Substitutions in a minibinder against a DUF4129 domain-containing protein

The starting design was a helical minibinder of 94 residues that lay against its target, a DUF4129 domain-containing protein, mainly through helices 3 and 4. All structures and effects described here came from a prediction model and may not reflect real binding.

Target sequence: MAKKKKQKKKKKGPEINVKERLQNVKVLVETNRSKEAIAYIYLVYDDLINNKFNKPRLVHQTIREYAIKCVNELEKSLKPELVYPFIKKIEDIIYGGIEPTNKELNFAIDLFSNLYRDITGNNLSFTL

Starting design: SEEEEKAVEELLKKFEELAIKLDKGEISLDELAEAVADLFDELLEKLGKVSAPLLFSIYFEMAEIVRKKIKDKDKRKRIRSMLLYIVKDVERAQ

Folding the sequences together gives this model.
Amino acid sequence: MAKKKKQKKKKKGPEINVKERLQNVKVLVETNRSKEAIAYIYLVYDDLINNKFNKPRLVHQTIREYAIKCVNELEKSLKPELVYPFIKKIEDIIYGGIEPTNKELNFAIDLFSNLYRDITGNNLSFTL
Amino acid sequence: SEEEEKAVEELLKKFEELAIKLDKGEISLDELAEAVADLFDELLEKLGKVSAPLLFSIYFEMAEIVRKKIKDKDKRKRIRSMLLYIVKDVERAQ
């Protein structure tokens, strides 16, 4: 009789299938919804930070407050020269309501790819 | 679909009413967060599942309501950040 292995309680959000979630980014871009695509990239970023470092964003915490806290506490893994331009772009889209150009979209994806590598140690396998 | 469009329109109408109440000081940010979570629960009950593209469409419609109805710049930032938090939770829960 095989013993059933004890399964560790699982937080579904932090252990994210990044490839699957990034397909939503591709769908949004292909349907001319690039500002939504950039907003979704932020949610993947948020989940990666929480997954890797067990540091959730609080419900009333602004995106910038969270970014500053994370950089200050995780400076080996989160370079300010990548995080702050990334968060600035996210804020411009979320608050400004301006549809990003393809160049701006690619810039945000490039920043995210570098952050992904720094956070996980793996290259991001994703193309638009 | 027509069913999705109707459910989303009702959610957005209810959110607009909540945003107006928040701007008047009739409800708090905590009360708004709770009410918005209830709106998404209601949406999921009606539709069963809501795609990520649809969730972000709803987010940006709500963000536009916030821009139009909430005068305080700091409150607008906090509400939009809160809406992203809720959208993430909804997307994750599915």

On binder helix 3, Phe56 and Phe60 rested on the target helix bearing Glu36 and Ala39. On helix 4, Leu84 touched target Leu43 and Ile94, Ser81 and Tyr85 met the loop following target Arg57, and Arg78, Lys88 and Glu91 formed salt bridges. Each trial altered the best design so far, the incumbent, which was initially this one.

Trial 1 combined Ser81Glu and Tyr85Val and was predicted to weaken binding greatly. Ser81 had hydrogen-bonded to target Arg57, Ile63 and Tyr95, while Tyr85 had covered Leu58 and Val59. The variant had no reliable placement. Glutamate may have crowded the loop, or valine fallen short of it.

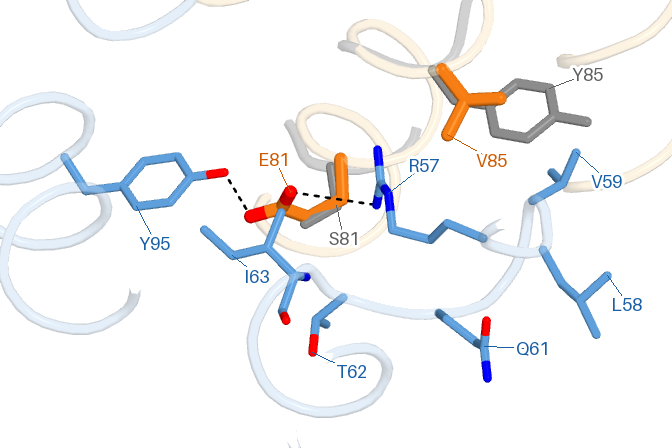
Ser81Glu and Tyr85Val near target Arg57, Leu58, Val59 and Ile63, with old side chains gray, new ones orange and target residues blue. Throughout, dashed lines are the polar contacts of just the one model drawn; only those that persist from model to model count as bonds in the text.

In trial 2, Ser57Ile on helix 3 was computed to be strongly unfavorable. The serine had only grazed target Arg33 and Glu36, so lost contacts hardly explained why the complex became uncertain.

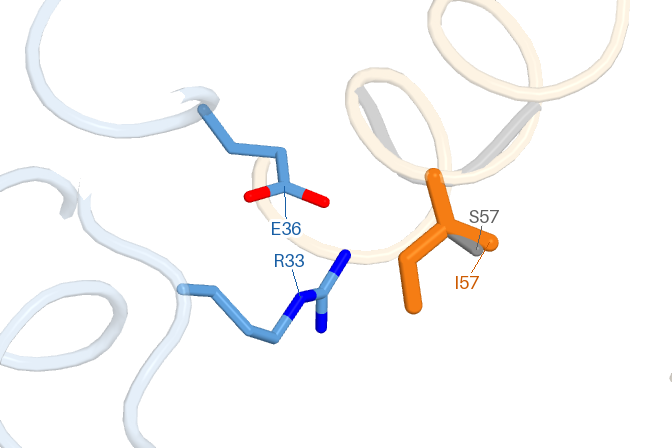
Ser57Ile, overlaid on the earlier pose, beside target Arg33 and Glu36.

With Phe60Ile and Leu84Lys, the trial 3 variant was expected to be a much weaker binder. No convincing pose emerged. The substitutions removed a ring from target Lys35, Glu36, Ala39 and Ile93 and brought a charge to nonpolar Leu43 and Ile94; either could have been costly.

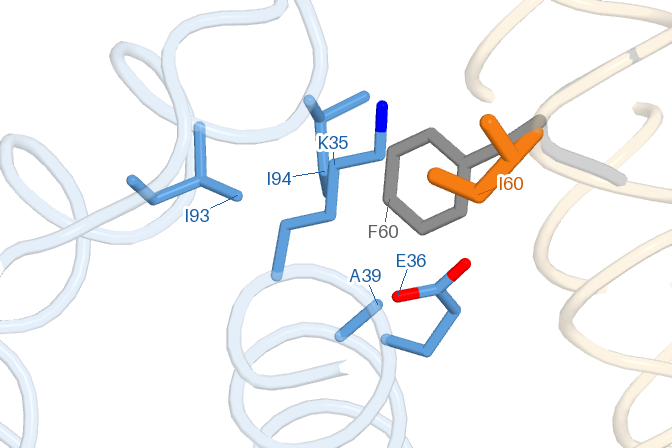
Phe60Ile, overlaid on the earlier pose, near target Lys35, Glu36, Ala39 and Ile93.

Trial 4, Ser57Val, was predicted to weaken binding, again leaving the pose uncertain. Valine and isoleucine are both nonpolar and branch close to the backbone, which may suit neither the helix nor the charged target residues Arg33 and Glu36.

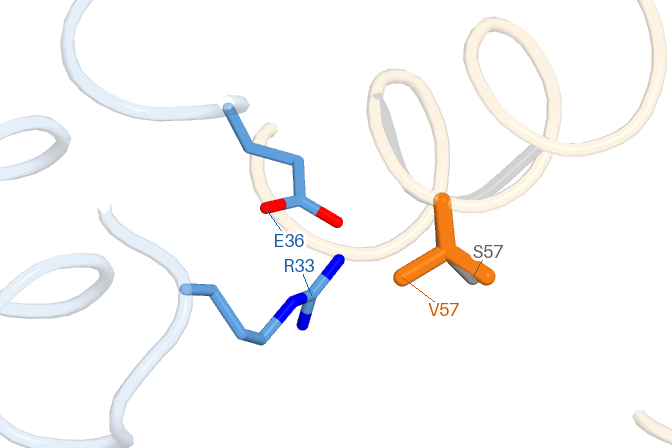
Ser57Val, overlaid on the earlier pose, beside target Arg33 and Glu36.

Leu54Gln on helix 3, in trial 5, was computed to be about neutral and was not kept. Both side chains merely brushed target Arg33, suggesting a peripheral position.

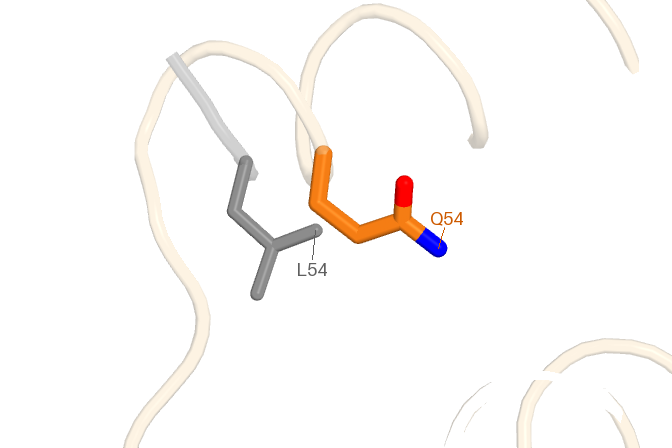
Leu54Gln, with no target residue close enough to be drawn.

Trial 6 paired Tyr85Glu with Val87Ala on helix 4 and was computed to be highly unfavorable. The binder could not be placed with confidence. Val87 had lacked steady target contact, so replacing the ring on target Leu58 and Val59 with a charge was the likelier, though unproven, cause.

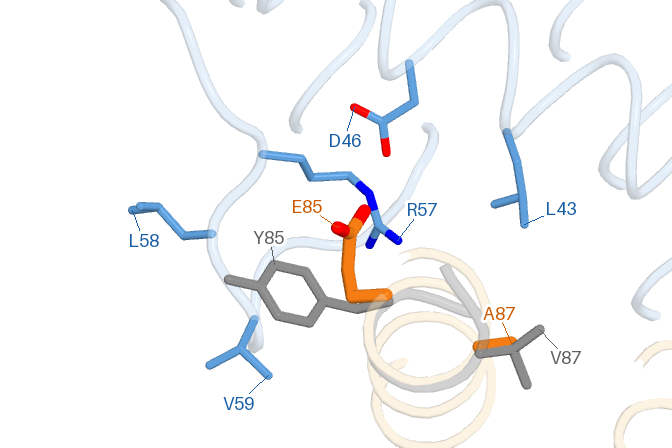
Tyr85Glu and Val87Ala, overlaid on the earlier pose, near target Arg57, Leu58 and Val59.

Phe60Tyr and Glu91Pro, together in trial 7, were predicted to weaken binding sharply. No dependable pose remained. Glu91 had formed a salt bridge with target Arg21 and a hydrogen bond with Tyr40. Proline can make neither through its side chain and disrupts helices, although the added hydroxyl at position 60 may also have mattered.

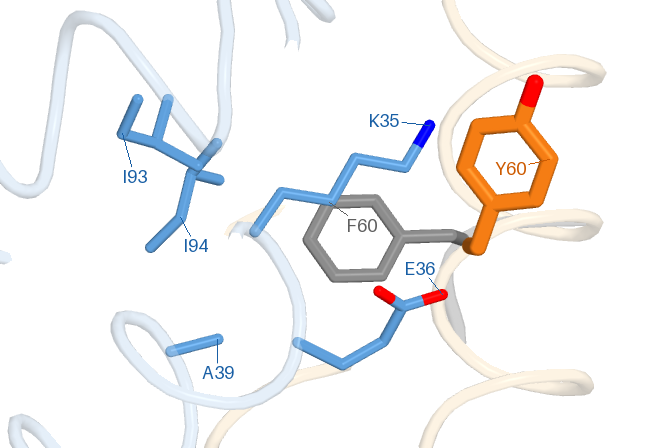
Phe60Tyr, overlaid on the earlier pose, near target Lys35, Glu36, Ala39 and Ile93.

Trial 8 introduced Leu84Thr and Tyr85Gln, giving what was expected to be a far weaker binder. Its placement was unresolved. Smaller, more polar side chains probably covered target Leu43, Ile94, Leu58 and Val59 poorly.

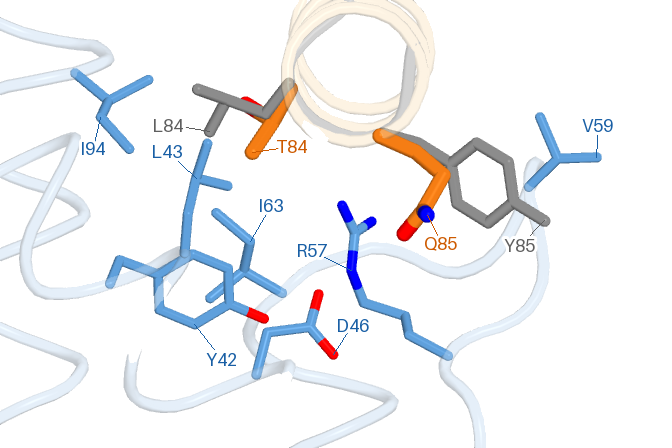
Leu84Thr and Tyr85Gln, overlaid on the earlier pose, near target Leu43, Val59 and Ile94.

In trial 9, Arg80Tyr on helix 4 was predicted to strengthen binding greatly. Arginine had lain against target Tyr95 and hydrogen-bonded to its backbone; tyrosine kept only the packing. Binder Ser81 also lost its bond to Tyr95, and Leu84 its contact with Leu43. A rigid ring against another ring plausibly outweighed these losses. This variant became the incumbent.

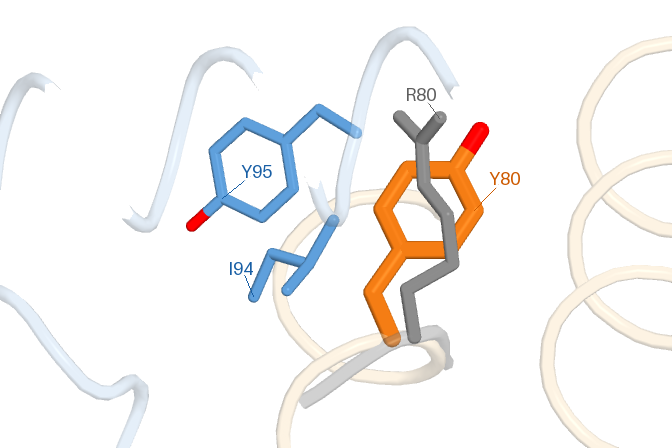
Arg80Tyr beside target Ile94 and Tyr95.

Phe56Tyr, in trial 10, was computed to be unfavorable. The ring still met target Glu36, Tyr40 and Leu43 but left Ala39. Binder Phe60 lost Ile93, and Glu91 lost its bonds to Arg21 and Tyr40. The hydroxyl may have fitted poorly in this groove, disturbing its neighbors.

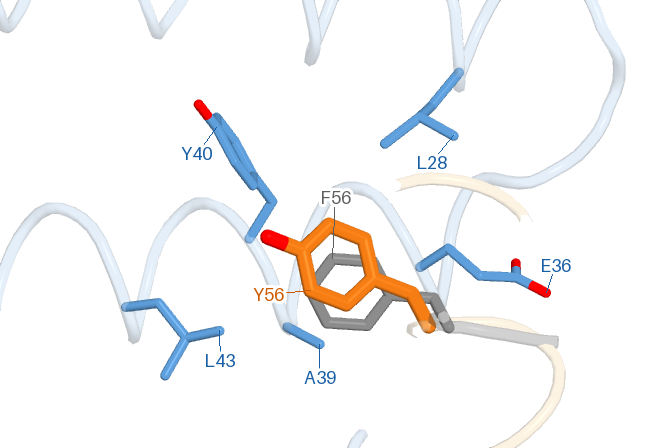
Phe56Tyr among target Glu36, Ala39, Tyr40 and Leu43.

Trial 11, Phe60Ser, left predicted binding essentially unchanged and was not retained. Phenylalanine had spanned target Lys35, Glu36, Ala39, Ile93 and Gly97, whereas serine met only Glu36, forming a hydrogen bond. Binder Tyr59 and Leu84 lost Ile94, while Leu84 regained Leu43. The new bond may have offset some lost packing.

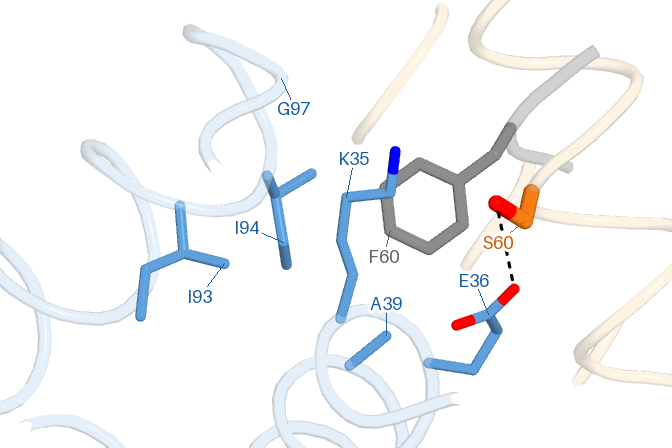
Phe60Ser near target Lys35, Glu36, Ala39, Ile93 and Gly97.

Trial 12 joined Tyr85Lys to Val90Thr on helix 4 and was computed to be very unfavorable. Lysine kept target Leu58 and Val59 but lost Arg57, which the incumbent's tyrosine touched, and binder Phe60 lost Ile93. Neither residue at position 90 contacted the target steadily. A positive charge near Arg57 may have hurt, but its effect was not isolated.

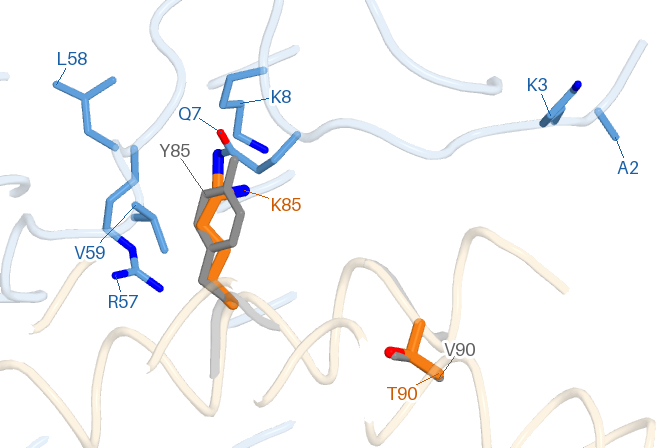
Tyr85Lys and Val90Thr, with target Arg57, Leu58 and Val59.

The trial 13 variant, carrying Ser81Tyr and Arg92Val on helix 4, was expected to be a much weaker binder. Tyr81 packed widely and hydrogen-bonded to target Tyr42, but serine's bonds to Arg57 and Ile63 vanished. The pose shifted, and binder Tyr85 moved from Leu58 and Val59 to Asp46. Valine also gave up Arg92's salt bridge with target Asp47. The added bulk may have displaced the helix.

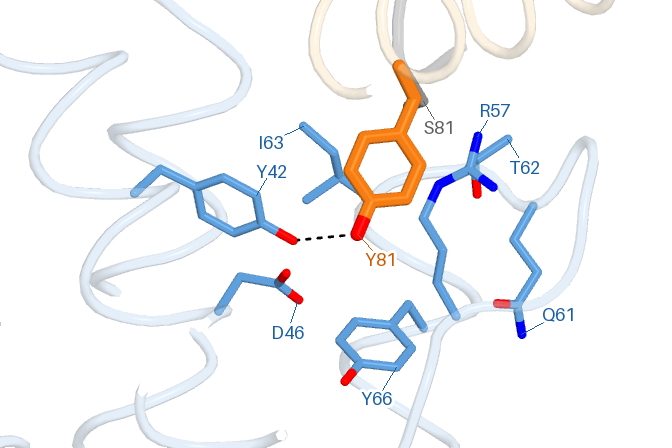
Ser81Tyr among target Tyr42, Arg57, Gln61, Thr62 and Ile63.

Phe60Leu, in trial 14, was predicted to weaken binding severely. Leucine held target Lys35 and Glu36 but missed Ala39, Ile93 and Gly97. Binder Tyr59 lost its hydrogen bond to Ile94 and Tyr85 left Arg57, although Ser81 regained Tyr95. Since serine had been tolerated, size alone could not explain this. Perhaps leucine offered neither the ring's reach nor serine's hydrogen bond.

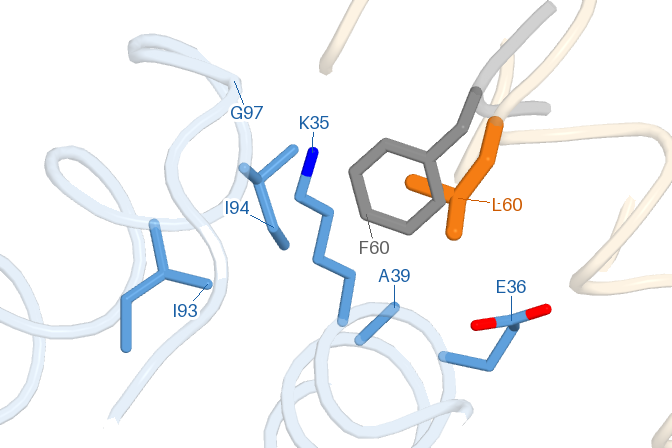
Phe60Leu near target Lys35, Glu36, Ala39, Ile93 and Gly97.

In trial 15, Lys88Leu was computed to be unfavorable. Leucine kept target Leu43 and added Tyr42, but lacked lysine's salt bridges to Asp46 and Asp47. Binder Arg92 gained a bridge to Asp46, apparently without compensating. This acidic patch seemed to prefer a positive partner to extra nonpolar contact.

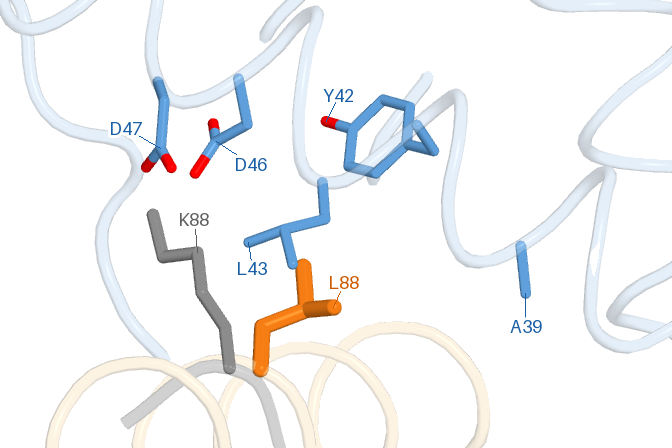
Lys88Leu beside target Tyr42, Leu43, Asp46 and Asp47.

Trial 16, with Phe40Leu on helix 2 and Arg92Ile, was predicted to weaken binding greatly. Binder position 40 had no steady target contact before or after. Isoleucine lost the salt bridge to target Asp47 and only skimmed Arg21. Binder Tyr85 slipped off Leu58 and Val59, though Leu29 and Leu84 gained packing. Either the lost charge or altered packing within the binder could have been responsible.

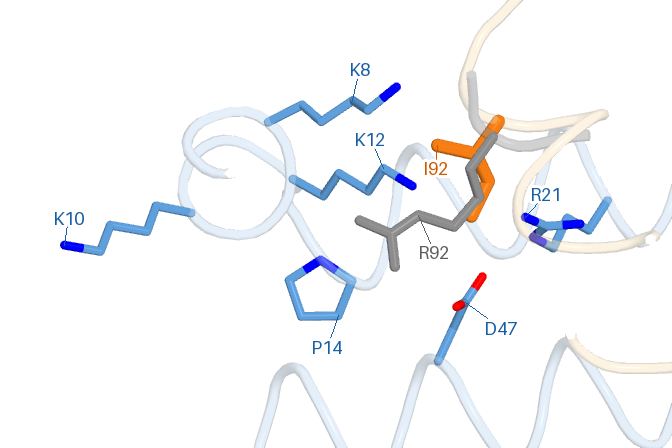
Arg92Ile near target Arg21 and Asp47.

Trial 17 combined Ala63Arg on helix 3 with Arg92Asn and was computed to be favorable. Alanine had scarcely reached target Ile94, whereas arginine lay along Tyr95, Gly96 and Gly97, hydrogen-bonding to the backbone of Tyr95 and Gly96. Carbonyls at a helix end generally suit such a positive donor. Asn92 traded the salt bridge to Asp47 for hydrogen bonds to Arg21 and Asp47. The pose shifted: binder Leu84 gained Tyr42 and Leu43, while the Lys88 bridge to Asp46 and the Glu91 bridge to Arg21 disappeared. Neither substitution could be credited alone, and both entered the incumbent.

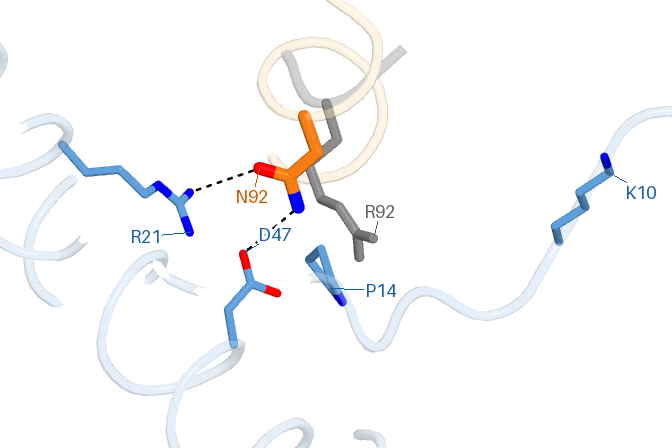
Arg92Asn near target Arg21 and Asp47.

The best design overall thus carried Ala63Arg, Arg80Tyr and Arg92Asn. It had a confidently modelled interface and was expected to be a much stronger binder than the start.

Final design: SEEEEKAVEELLKKFEELAIKLDKGEISLDELAEAVADLFDELLEKLGKVSAPLLFSIYFEMREIVRKKIKDKDKRKRIYSMLLYIVKDVENAQ

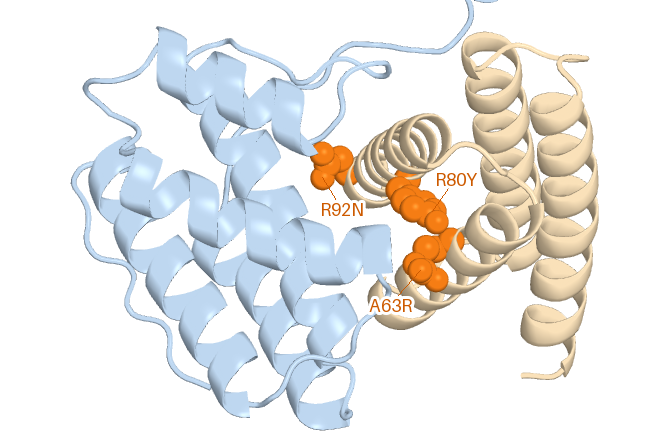
The final complex, with the target pale blue, the binder pale orange and the substituted side chains as orange spheres.

For this target, the predictions favored aromatic packing bordered by polar contacts. The clearest preferences were tyrosine at binder position 80 against target Tyr95, phenylalanine at 56 against Ala39 and Tyr40, and lysine at 88 beside Asp46 and Asp47. Position 60 accepted phenylalanine or serine. Evidence from paired substitutions supported a small Ser81 at the target loop, a nonpolar Leu84 on Leu43 and Ile94, a broad Tyr85 over Leu58 and Val59, and Glu91 by Tyr40. It also favored Arg63 reaching the backbone of Tyr95 and Gly96, together with a polar Asn92 between Arg21 and Asp47.

The predictions argued against valine or isoleucine at binder position 57, tyrosine at 56, and leucine at 60 or 88. Less certainly, they discouraged bulk at 81, polar replacements at 84, losing the ring at 85, proline at 91 and nonpolar residues at 92.